Client: The target is the effector EagT6 from Pseudomonas aeruginosa: MTLYRLHEADLEIPDAWQDQSINIFKLPASGPAREASFVISRDASQGDAPFADYVARQLENAEKQLPGFKLHKRWDINIHGHAAVLLDYQWQREGRDLMLRQVFIERRPAVLITTLTTTPADLPHHEPAWKQAMQTLVPRPTPS

The starting antibody Fv is: VH: EVTLKESGPALVKPTQTLTLTCTFSGFSLDELFIQIGWIRQPPGKALEWLANIDAKDKKHYNPSLKNRLTISKDTSKNQVVLTMTNMDPVDTATYYCARYTIDEDDVWGQGTMVTVSS VL: DIQMTQSPSSLSASVGDRVTITCLASEDLSEGLAWYQQKPGKAPKLLIYAADDLESGVPSRFSGSGSGTDYTLTISSLQPEDFATYYCQQEYTSRGTFGGGTKVEIK

Predicted structure:
């Protein structure tokens, strides 16, 4: 049994339960731009692999599975002492261009992933708020 | 307005250490998703990437030059410094610093000539 | 590290000609490739990113194409201001490697 903390409550859960929590935010429409989404998720599938190999697998999977995939940028960065990788890419969903900005943050027991989803045309309008949110991101220390 | 300016020009003797300073304005290197890099170009030859550094001191070096290069920053002075040891006449080149951001507005300095001769 | 082989190293062309320049990578770039233009005495200027996306303010006569390891820059109708040296750069990793360059000269 492990203490699990939400914003609203604490409870104990069995150690065998896998936390697959997702935080979903809508970024409001801004000028000509439609609303966008910002999603925080967790991925425990890194295991013992080096973080670079984990990220390479995620990029390979995206390339194979996403129609019209185009990589715009890949940056190795650091977020408060955590290794991190930004992937900035485009793909087509049902004929529509989507623009994704993902940051993978190495953290045990799971990689923390933030994903901005918008369109190429709308991205500049959401950029300042997204940058500000990411600038303030501080991963909590992992209990030993 | 974003600007970057390399120190120099410089005349360096073989075996000496080159130190170049990139002084920038119009942005802060303590913001996430900004990098400053150094690129050189020998006269009449191709661009060669040397090193880059980000806001959180993440550094990357060209592997063929890794043992000769050091990149550092002083955010209070808006400066990035490149040090290259054991200079040789083949290192004669124009050296550029450049700022890269996630929003694709690359800004390059004008470059500075470094000449290595006896 | 990813090796970038650019060809030709130089070419001569007349105003109005169609020009193509190729860049081969040692590894699949997933279209993470940029093209730069450099005029004598100037810093390089970004033309194309993500293999085929034009940077703001770049004339539509410039286009990029390709995927995997093979990429092409095309100038559909060469103008006097296009005489320059062109470089590809891989952006698949943070260690952006450049191609050897292609010098485009007036015939």
């Amino acid at each position: 049994m492990t203490l699990y903390r939400l914003h609203e409550a604490d409870l104990e859960i069995p150690d065998a339960w896998q936390d697959q929590s997702i935080n979903i935010f809508k970024l409001p429409a801004s000028g000509p731009a439609r609303e966008a989404s910002f999603v925080i998720s967790r991925d425990a599938s890194q295991g013992d692999a080096p973080f670079a190999d984990y990220v390479a697998r995620q990029l390979e999977n995206a390339e194979k599975q996403l129609p019209g995939f185009k990589l715009h940028k890949r940056w190795d960065i650091n977020i408060h002492g955590h290794a991190a990788v930004l992937l900035d890419y485009q793909w087509q969903r049902e004929g529509r261009d989507l623009m994704l900005r993902q940051v993978f943050i190495e953290r045990r027991p799971a990689v923390l992933i933030t994903t901005l989803t918008t369109t190429p045309a709308d991205l500049p309008h959401h950029e300042p708020a997204w940058k500000q949110a990411m600038q303030t991101l501080v991963p909590r220390p992992t209990p030993s | 307005e974003v600007t970057l300016k390399e120190s120099g020009p410089a005349l360096v003797k073989p075996t000496q250490t080159l130190t170049l300073t990139c002084t920038f304005s119009g942005f802060s290197l303590d913001e996430l998703f900004i990098q400053i890099g150094w690129i050189r170009q020998p006269p009449g030859k191709a661009l060669e990437w040397l090193a880059n550094i980000d806001a959180k001191d993440k550094k990357h070096y060209n592997p063929s030059l890794k043992n000769r290069l050091t990149i550092s920053k002083d955010t209070s002075k808006n400066q990035v410094v490149l040090t290259m040891t054991n200079m040789d006449p083949v290192d004669t080149a124009t050296y550029y610093c450049a700022r890269y951001t996630i929003d694709e507005d690359d800004v390059w300095g004008q470059g500075t000539m470094v000449t290595v001769s006896s | 590290d990813i090796q970038m082989t650019q060809s030709p190293s130089s070419l001569s062309a007349s105003v109005g000609d169609r020009v193509t320049i190729t860049c081969l990578a040692s590894e699949d770039l997933s279209e993470g490739l940029a093209w730069y233009q450099q005029k004598p005495g100037k810093a390089p200027k970004l033309l194309i990113y993500a293999a085929d996306d034009l940077e703001s303010g770049v004339p539509s006569r410039f286009s990029g194409s390709g995927s995997g390891t093979d990429y092409t820059l095309t100038i559909s109708s060469l103008q006097p201001e296009d005489f320059a040296t062109y470089y590809c750069q891989q952006e698949y990793t943070s260690r952006g490697t450049f191609g050897g360059g292609t010098k485009v000269e007036i015939k």

Consultant: All structures and effects on binding here are computed, not measured.

Client: Numbering each chain sequentially, what does VH Q35L with VL E91Q/S94R do?

Consultant: The starting design has no reliable pose, so the old residues have no assignable contacts. The mutant ranks equally poorly. It also lacks a dependable pose, and the start is kept.

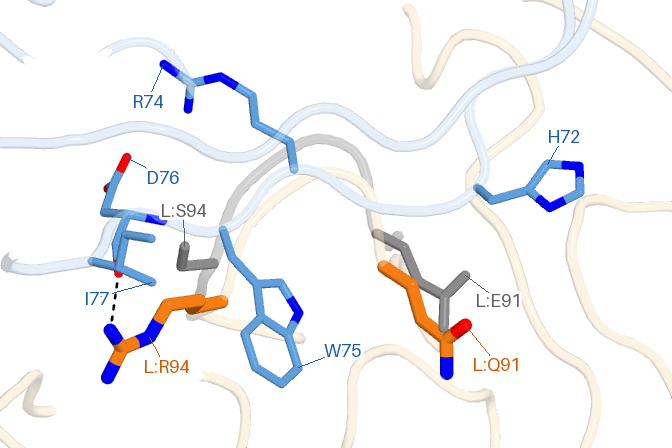
VL E91Q/S94R, with old side chains gray and new ones orange, near target H72, R74, W75 and D76 in blue. Here and below, any dashes link polar atoms that lie close in one sampled model; the text follows the consensus of the predictions, so the two can differ.

Client: What about VH E104A with VL S94E?

Consultant: This removes an acid from CDR-H3 and adds one to CDR-L3, again with no known contacts beforehand. The ranking stays just as poor, and no clear binding mode emerges.

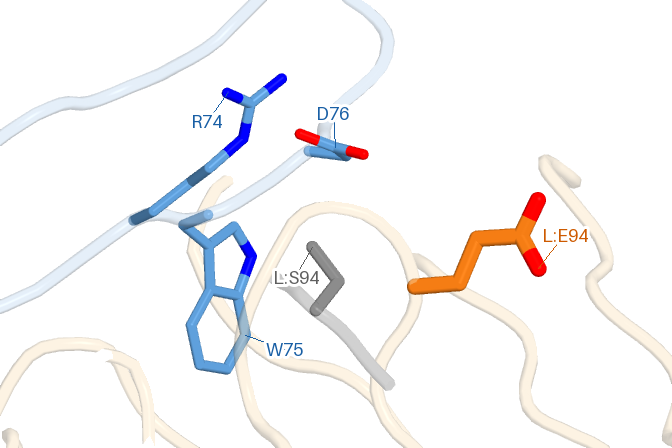
VL S94E near target R74, W75 and D76.

Client: And VH F33I/D54M with VL A50D?

Consultant: These positions, in CDR-H1, CDR-H2 and CDR-L2, have no established partners. The calculation favors this design no more than the start, and its placement remains uncertain.

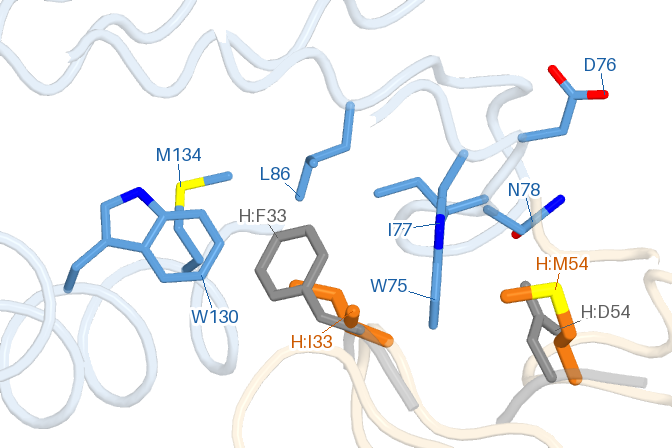
VH F33I/D54M near target W75, D76, I77 and W130.

Client: How does VL A50E fare alone?

Consultant: A small CDR-L2 alanine with no known contacts becomes a longer acid. Predicted affinity is equally poor, with no trustworthy pose to interpret, so the start still stands.

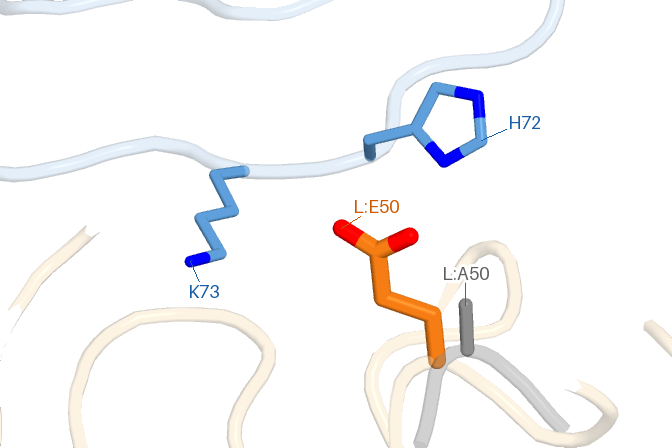
VL A50E near target H72 and K73, with the old binder overlaid on the new pose.

Client: What happens with VH E31N?

Consultant: This CDR-H1 glutamate, also without a defined partner, becomes a shorter, neutral amide. Predicted affinity increases, making this the best design so far. A credible pose appears, with VH N31 resting against target Q135. Shedding the charge or length of glutamate may let the loop settle on that helix.

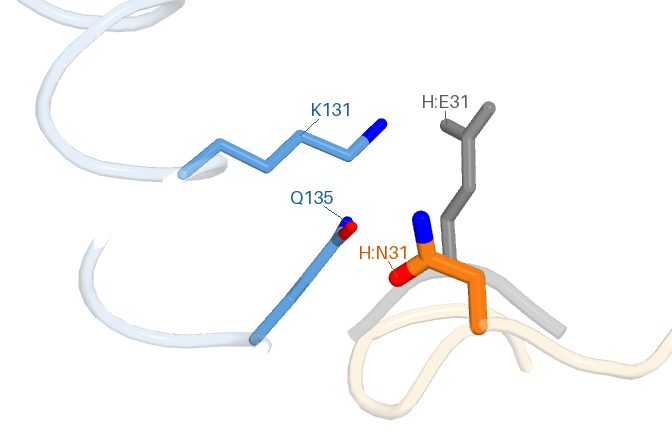
VH E31N near target K131 and Q135.

Client: What does VL Y92F/S94L do to that design?

Consultant: In CDR-L3, VL Y92 contacts target L59 and L71, while VL S94 lies against target D76 and hydrogen-bonds to its backbone. The pair ranks worse and is dropped. The pose becomes unreliable. Both mutations remove a hydroxyl, and leucine cannot replace a side-chain hydrogen bond from serine, a plausible cause that this design does not isolate.

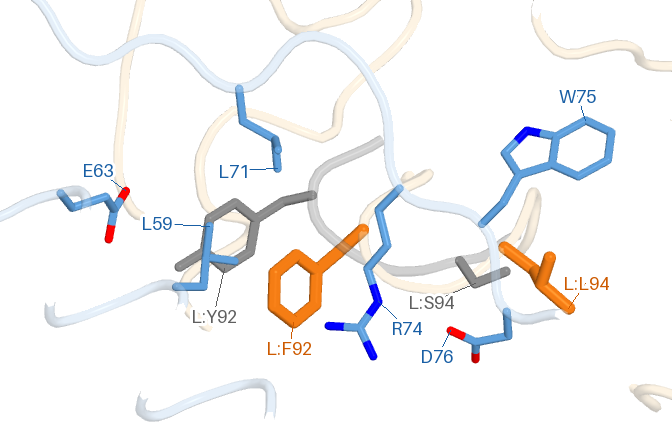
VL Y92F/S94L near target L59, L71, R74 and D76.

Client: And VH D54Y?

Consultant: VH D54, in CDR-H2, only grazes target N78. Tyrosine is slightly favored by the calculation and is carried forward. It just brushes target D76, so removing an acid near that aspartate may matter more than adding a ring. Elsewhere, hydrogen bonds form from the VH D30 backbone to target Q135 and from VL D53 to target H72. VH Y100 replaces VH F33 against target W75, while some other packing is lost.

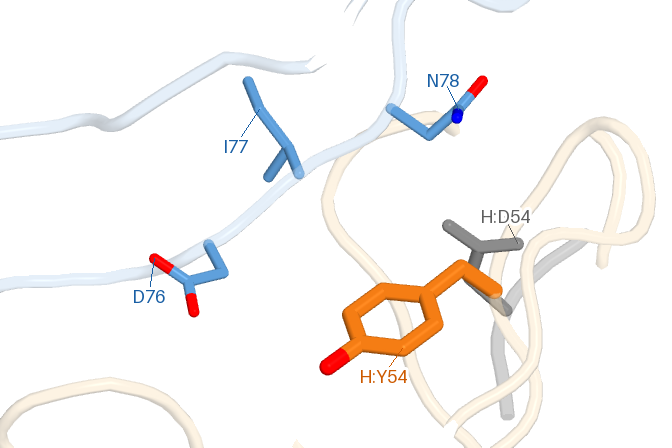
VH D54Y near target D76, I77 and N78.

Client: What about VL Y49Q?

Consultant: This framework tyrosine makes marginal contact with target H72. Predicted affinity is about unchanged, and tyrosine stays. Glutamine merely skims target H72 and K73, suggesting a peripheral position.

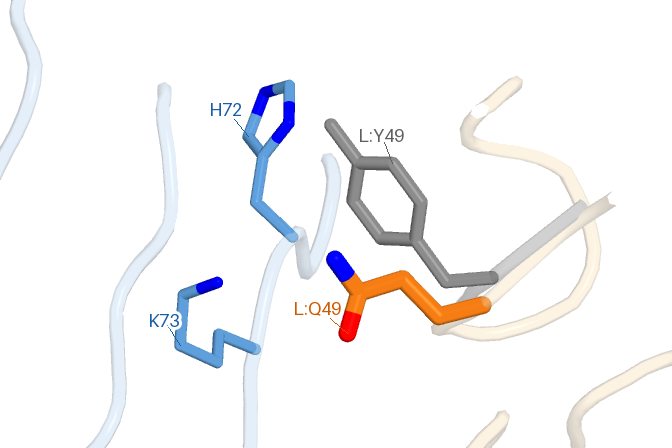
VL Y49Q near target H72 and K73.

Client: How does VH D103W fare?

Consultant: VH D103, in CDR-H3, sits against a target helix, forming a salt bridge with K131 while close to the like-charged E127. Tryptophan is expected to reduce affinity sharply and is rejected. No dependable pose remains. The salt bridge is no longer possible, and the bulky indole probably does not fit against the helix.

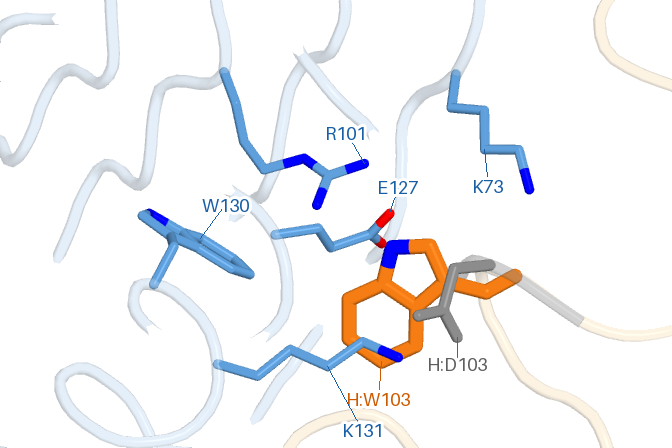
VH D103W near target E127, W130 and K131.

Client: What does VH K56Y do?

Consultant: VH K56, in CDR-H2, leans on target H80. The mutant is superior by the score and becomes the best design so far. Tyrosine lies along target N78, I79 and H80, hydrogen-bonding to H80 and, through its own backbone, to N78. A broad ring with a polar tip seems to suit this junction of strand and loop.

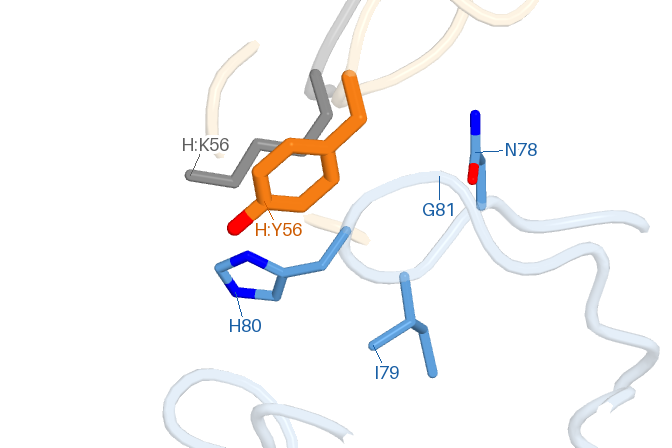
VH K56Y near target N78, I79, H80 and G81.

Client: And VL E31D?

Consultant: VL E31, in CDR-L1, scarcely reaches target K70 and L71. The design ranks about the same and is not adopted. The shorter aspartate has no stable target contact, so those light touches probably contribute little.

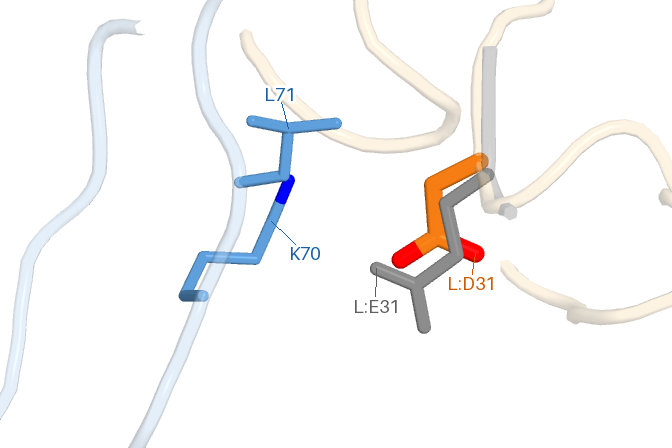
VL E31D near target K70 and L71.

Client: What about VH N31T/I102L with VL Y92F?

Consultant: VH N31 now only grazes target Q135. VH I102, in CDR-H3, contacts target K73, W75, W130 and K131, with a backbone hydrogen bond to K73. VL Y92 touches target R74 and bonds to it through its backbone. The calculation shows no real preference, so the set is left out. Threonine still grazes target Q135, leucine meets target K73, W75, L86 and W130, and phenylalanine stays on target R74. Both backbone bonds disappear, perhaps offset by gains such as a salt bridge from VH E104 to target K73.

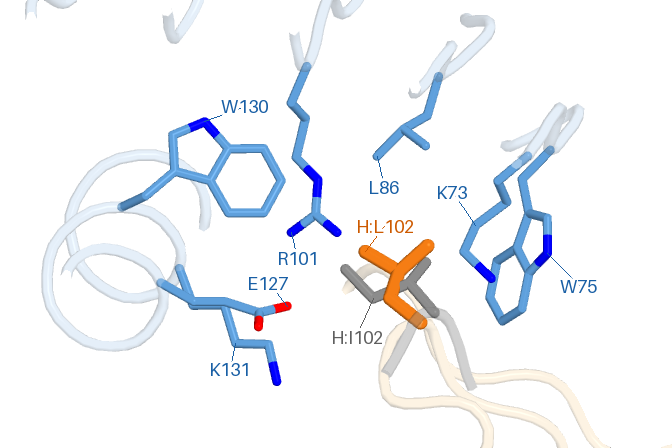
VH I102L near target K73, W75, L86 and W130.

Client: What happens with VH Y54Q and VL E31D/Y92F?

Consultant: VH Y54 rests on target D76, VL E31 skims target K70 and L71, and VL Y92 bonds to target R74. Predicted affinity increases, and all three mutations are kept. VH Q54 hydrogen-bonds to the backbone of target D76, and VH K58 gains contact with target D76 and I77. VL D31 has no steady partner, and VL F92 only brushes target R74. Glutamine's bond to the strand is a plausible explanation, though its effect is not isolated.

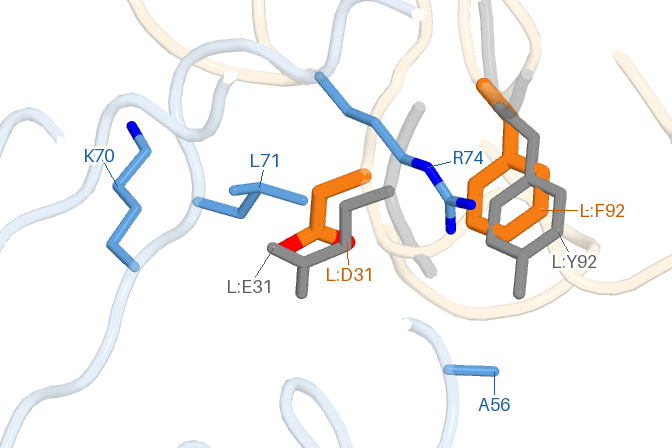
VL E31D/Y92F near target K70, L71 and R74.

Client: And VH N31I/I102L with VL S94N?

Consultant: VH N31 lightly touches target Q135, VH I102 contacts target K73, W75, L86, R101 and W130, and VL S94 now only skims target R74, W75 and D76. This combination ranks better and becomes the best design so far. VH I31 packs against target Q135, while VH L102 keeps target K73, W75 and W130. VL N94 lies on target W75 and hydrogen-bonds to the backbone of target D76. The amide's longer reach and isoleucine's closer packing may both help, but their shares cannot be separated.

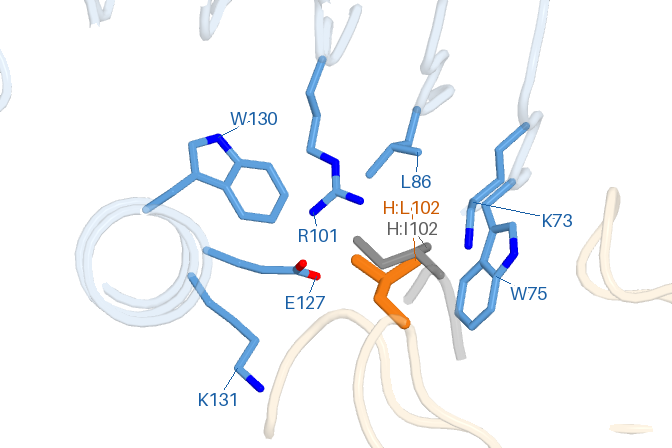
VH I102L near target K73, W75, R101 and W130.

Client: What does VH I31T do?

Consultant: VH I31 sits against target Q135. Predicted affinity hardly moves, and isoleucine stays. Threonine makes only glancing contact there, which suggests that close packing at this position is optional.

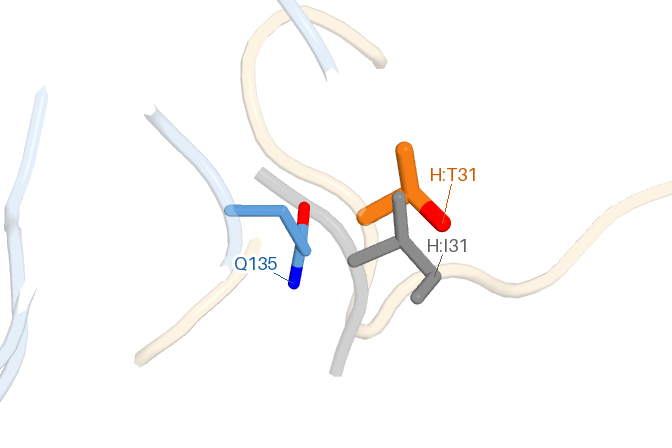
VH I31T near target Q135.

Client: How about VH K58F/H60L with VL D53K?

Consultant: In CDR-H2, VH K58 runs along target D76, I77 and N78, and VH H60 touches target D76. VL D53, in CDR-L2, has no persistent partner. The design is about level by the score and is set aside. Phenylalanine covers the same stretch, while VH L60 and VL K53 just reach target D76 and H72, respectively. Added packing elsewhere may balance losses, including the hydrogen bond from VH Y56 to target H80.

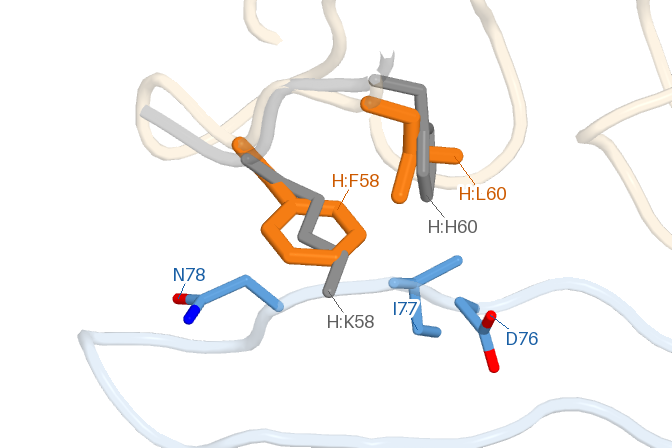
VH K58F/H60L near target D76, I77 and N78.

Client: And VH K58M alone?

Consultant: The lysine lies along target D76, I77 and N78. Methionine ranks about the same, so lysine remains. The neutral chain covers the same residues, implying that packing matters more here than positive charge.

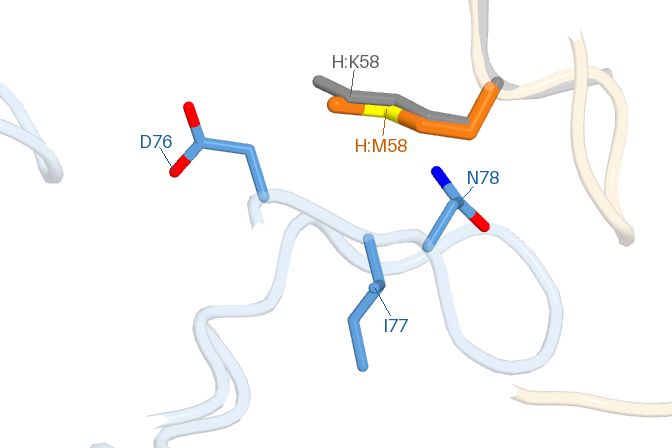
VH K58M near target D76, I77 and N78.

Client: What about VH D103Q?

Consultant: VH D103 pairs with target K131 while sitting against the acidic target E127. Expected affinity is essentially unchanged, and aspartate is retained. Glutamine gives up the salt bridge but replaces the like-charge contact with a hydrogen bond to target E127, apparently an even trade. That points to bulk, more than lost charge, as tryptophan's problem here.

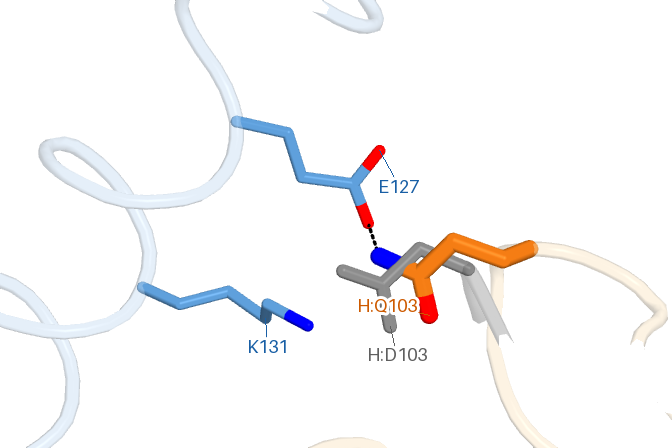
VH D103Q near target E127 and K131.

Client: What does VH Q35G with VL S30G do?

Consultant: VH Q35, in CDR-H1, has no lasting target contact. VL S30, in CDR-L1, touches target H72 and hydrogen-bonds to the backbone of target L71. The pair is expected to enhance affinity slightly and is kept. VH G35 has no stable contact either, and VL G30 only skims target K70, L71 and H72. Elsewhere, VH Y100 gains target W75, VH L102 gains target L86, and the VL D31 backbone bonds to target H72, although VH Q54 loses its bond to target D76. The glycines may let the loops resettle, but their own contacts do not explain the gain.

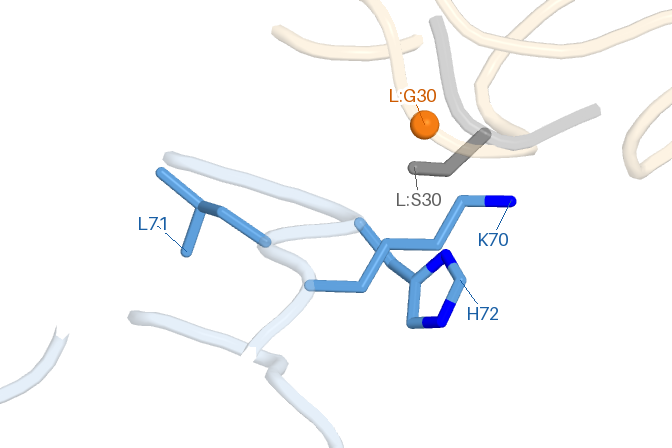
VL S30G near target K70, L71 and H72.

Client: Which design is best overall?

Consultant: The one carrying VH E31I/Q35G/D54Q/K56Y/I102L and VL S30G/E31D/Y92F/S94N ranks far better than the start and has a confidently predicted interface. Its sequence is: VH: EVTLKESGPALVKPTQTLTLTCTFSGFSLDILFIGIGWIRQPPGKALEWLANIQAYDKKHYNPSLKNRLTISKDTSKNQVVLTMTNMDPVDTATYYCARYTLDEDDVWGQGTMVTVSS VL: DIQMTQSPSSLSASVGDRVTITCLASEDLGDGLAWYQQKPGKAPKLLIYAADDLESGVPSRFSGSGSGTDYTLTISSLQPEDFATYYCQQEFTNRGTFGGGTKVEIK

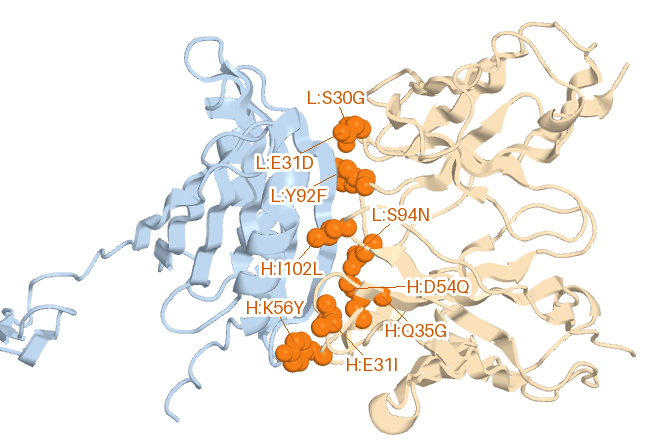
The final complex, with the target pale blue, the binder pale orange and side chains that differ from the start as orange spheres.

Client: What does this target want from a binder?

Consultant: The predictions favor hydrophobic packing across the target's strand and helix, bordered by hydrogen bonds. Aliphatic VH L32 and L102 and aromatic VH F33 and Y100 together cover target W75, I77, I79, L86, W130 and M134. Tyrosine is favored at VH 56, beside target H80, and a neutral residue is preferred over glutamate at VH 31, near target Q135.

Along the strand, the favored design has an aromatic ring at VL 92 and an amide at VL 94, with these residues bonding to the target backbone at R74 and D76. Salt bridges join VH E104 to target K73 and VL R95 to target D76. VH 58 accepts lysine or methionine for packing, and VH 103 suits a modest polar side chain, aspartate or glutamine.

The calculation disfavors tryptophan at VH 103 and the VL Y92F/S94L pair. Since phenylalanine is tolerated at VL 92 in other designs, leucine at VL 94 is the likelier one to avoid.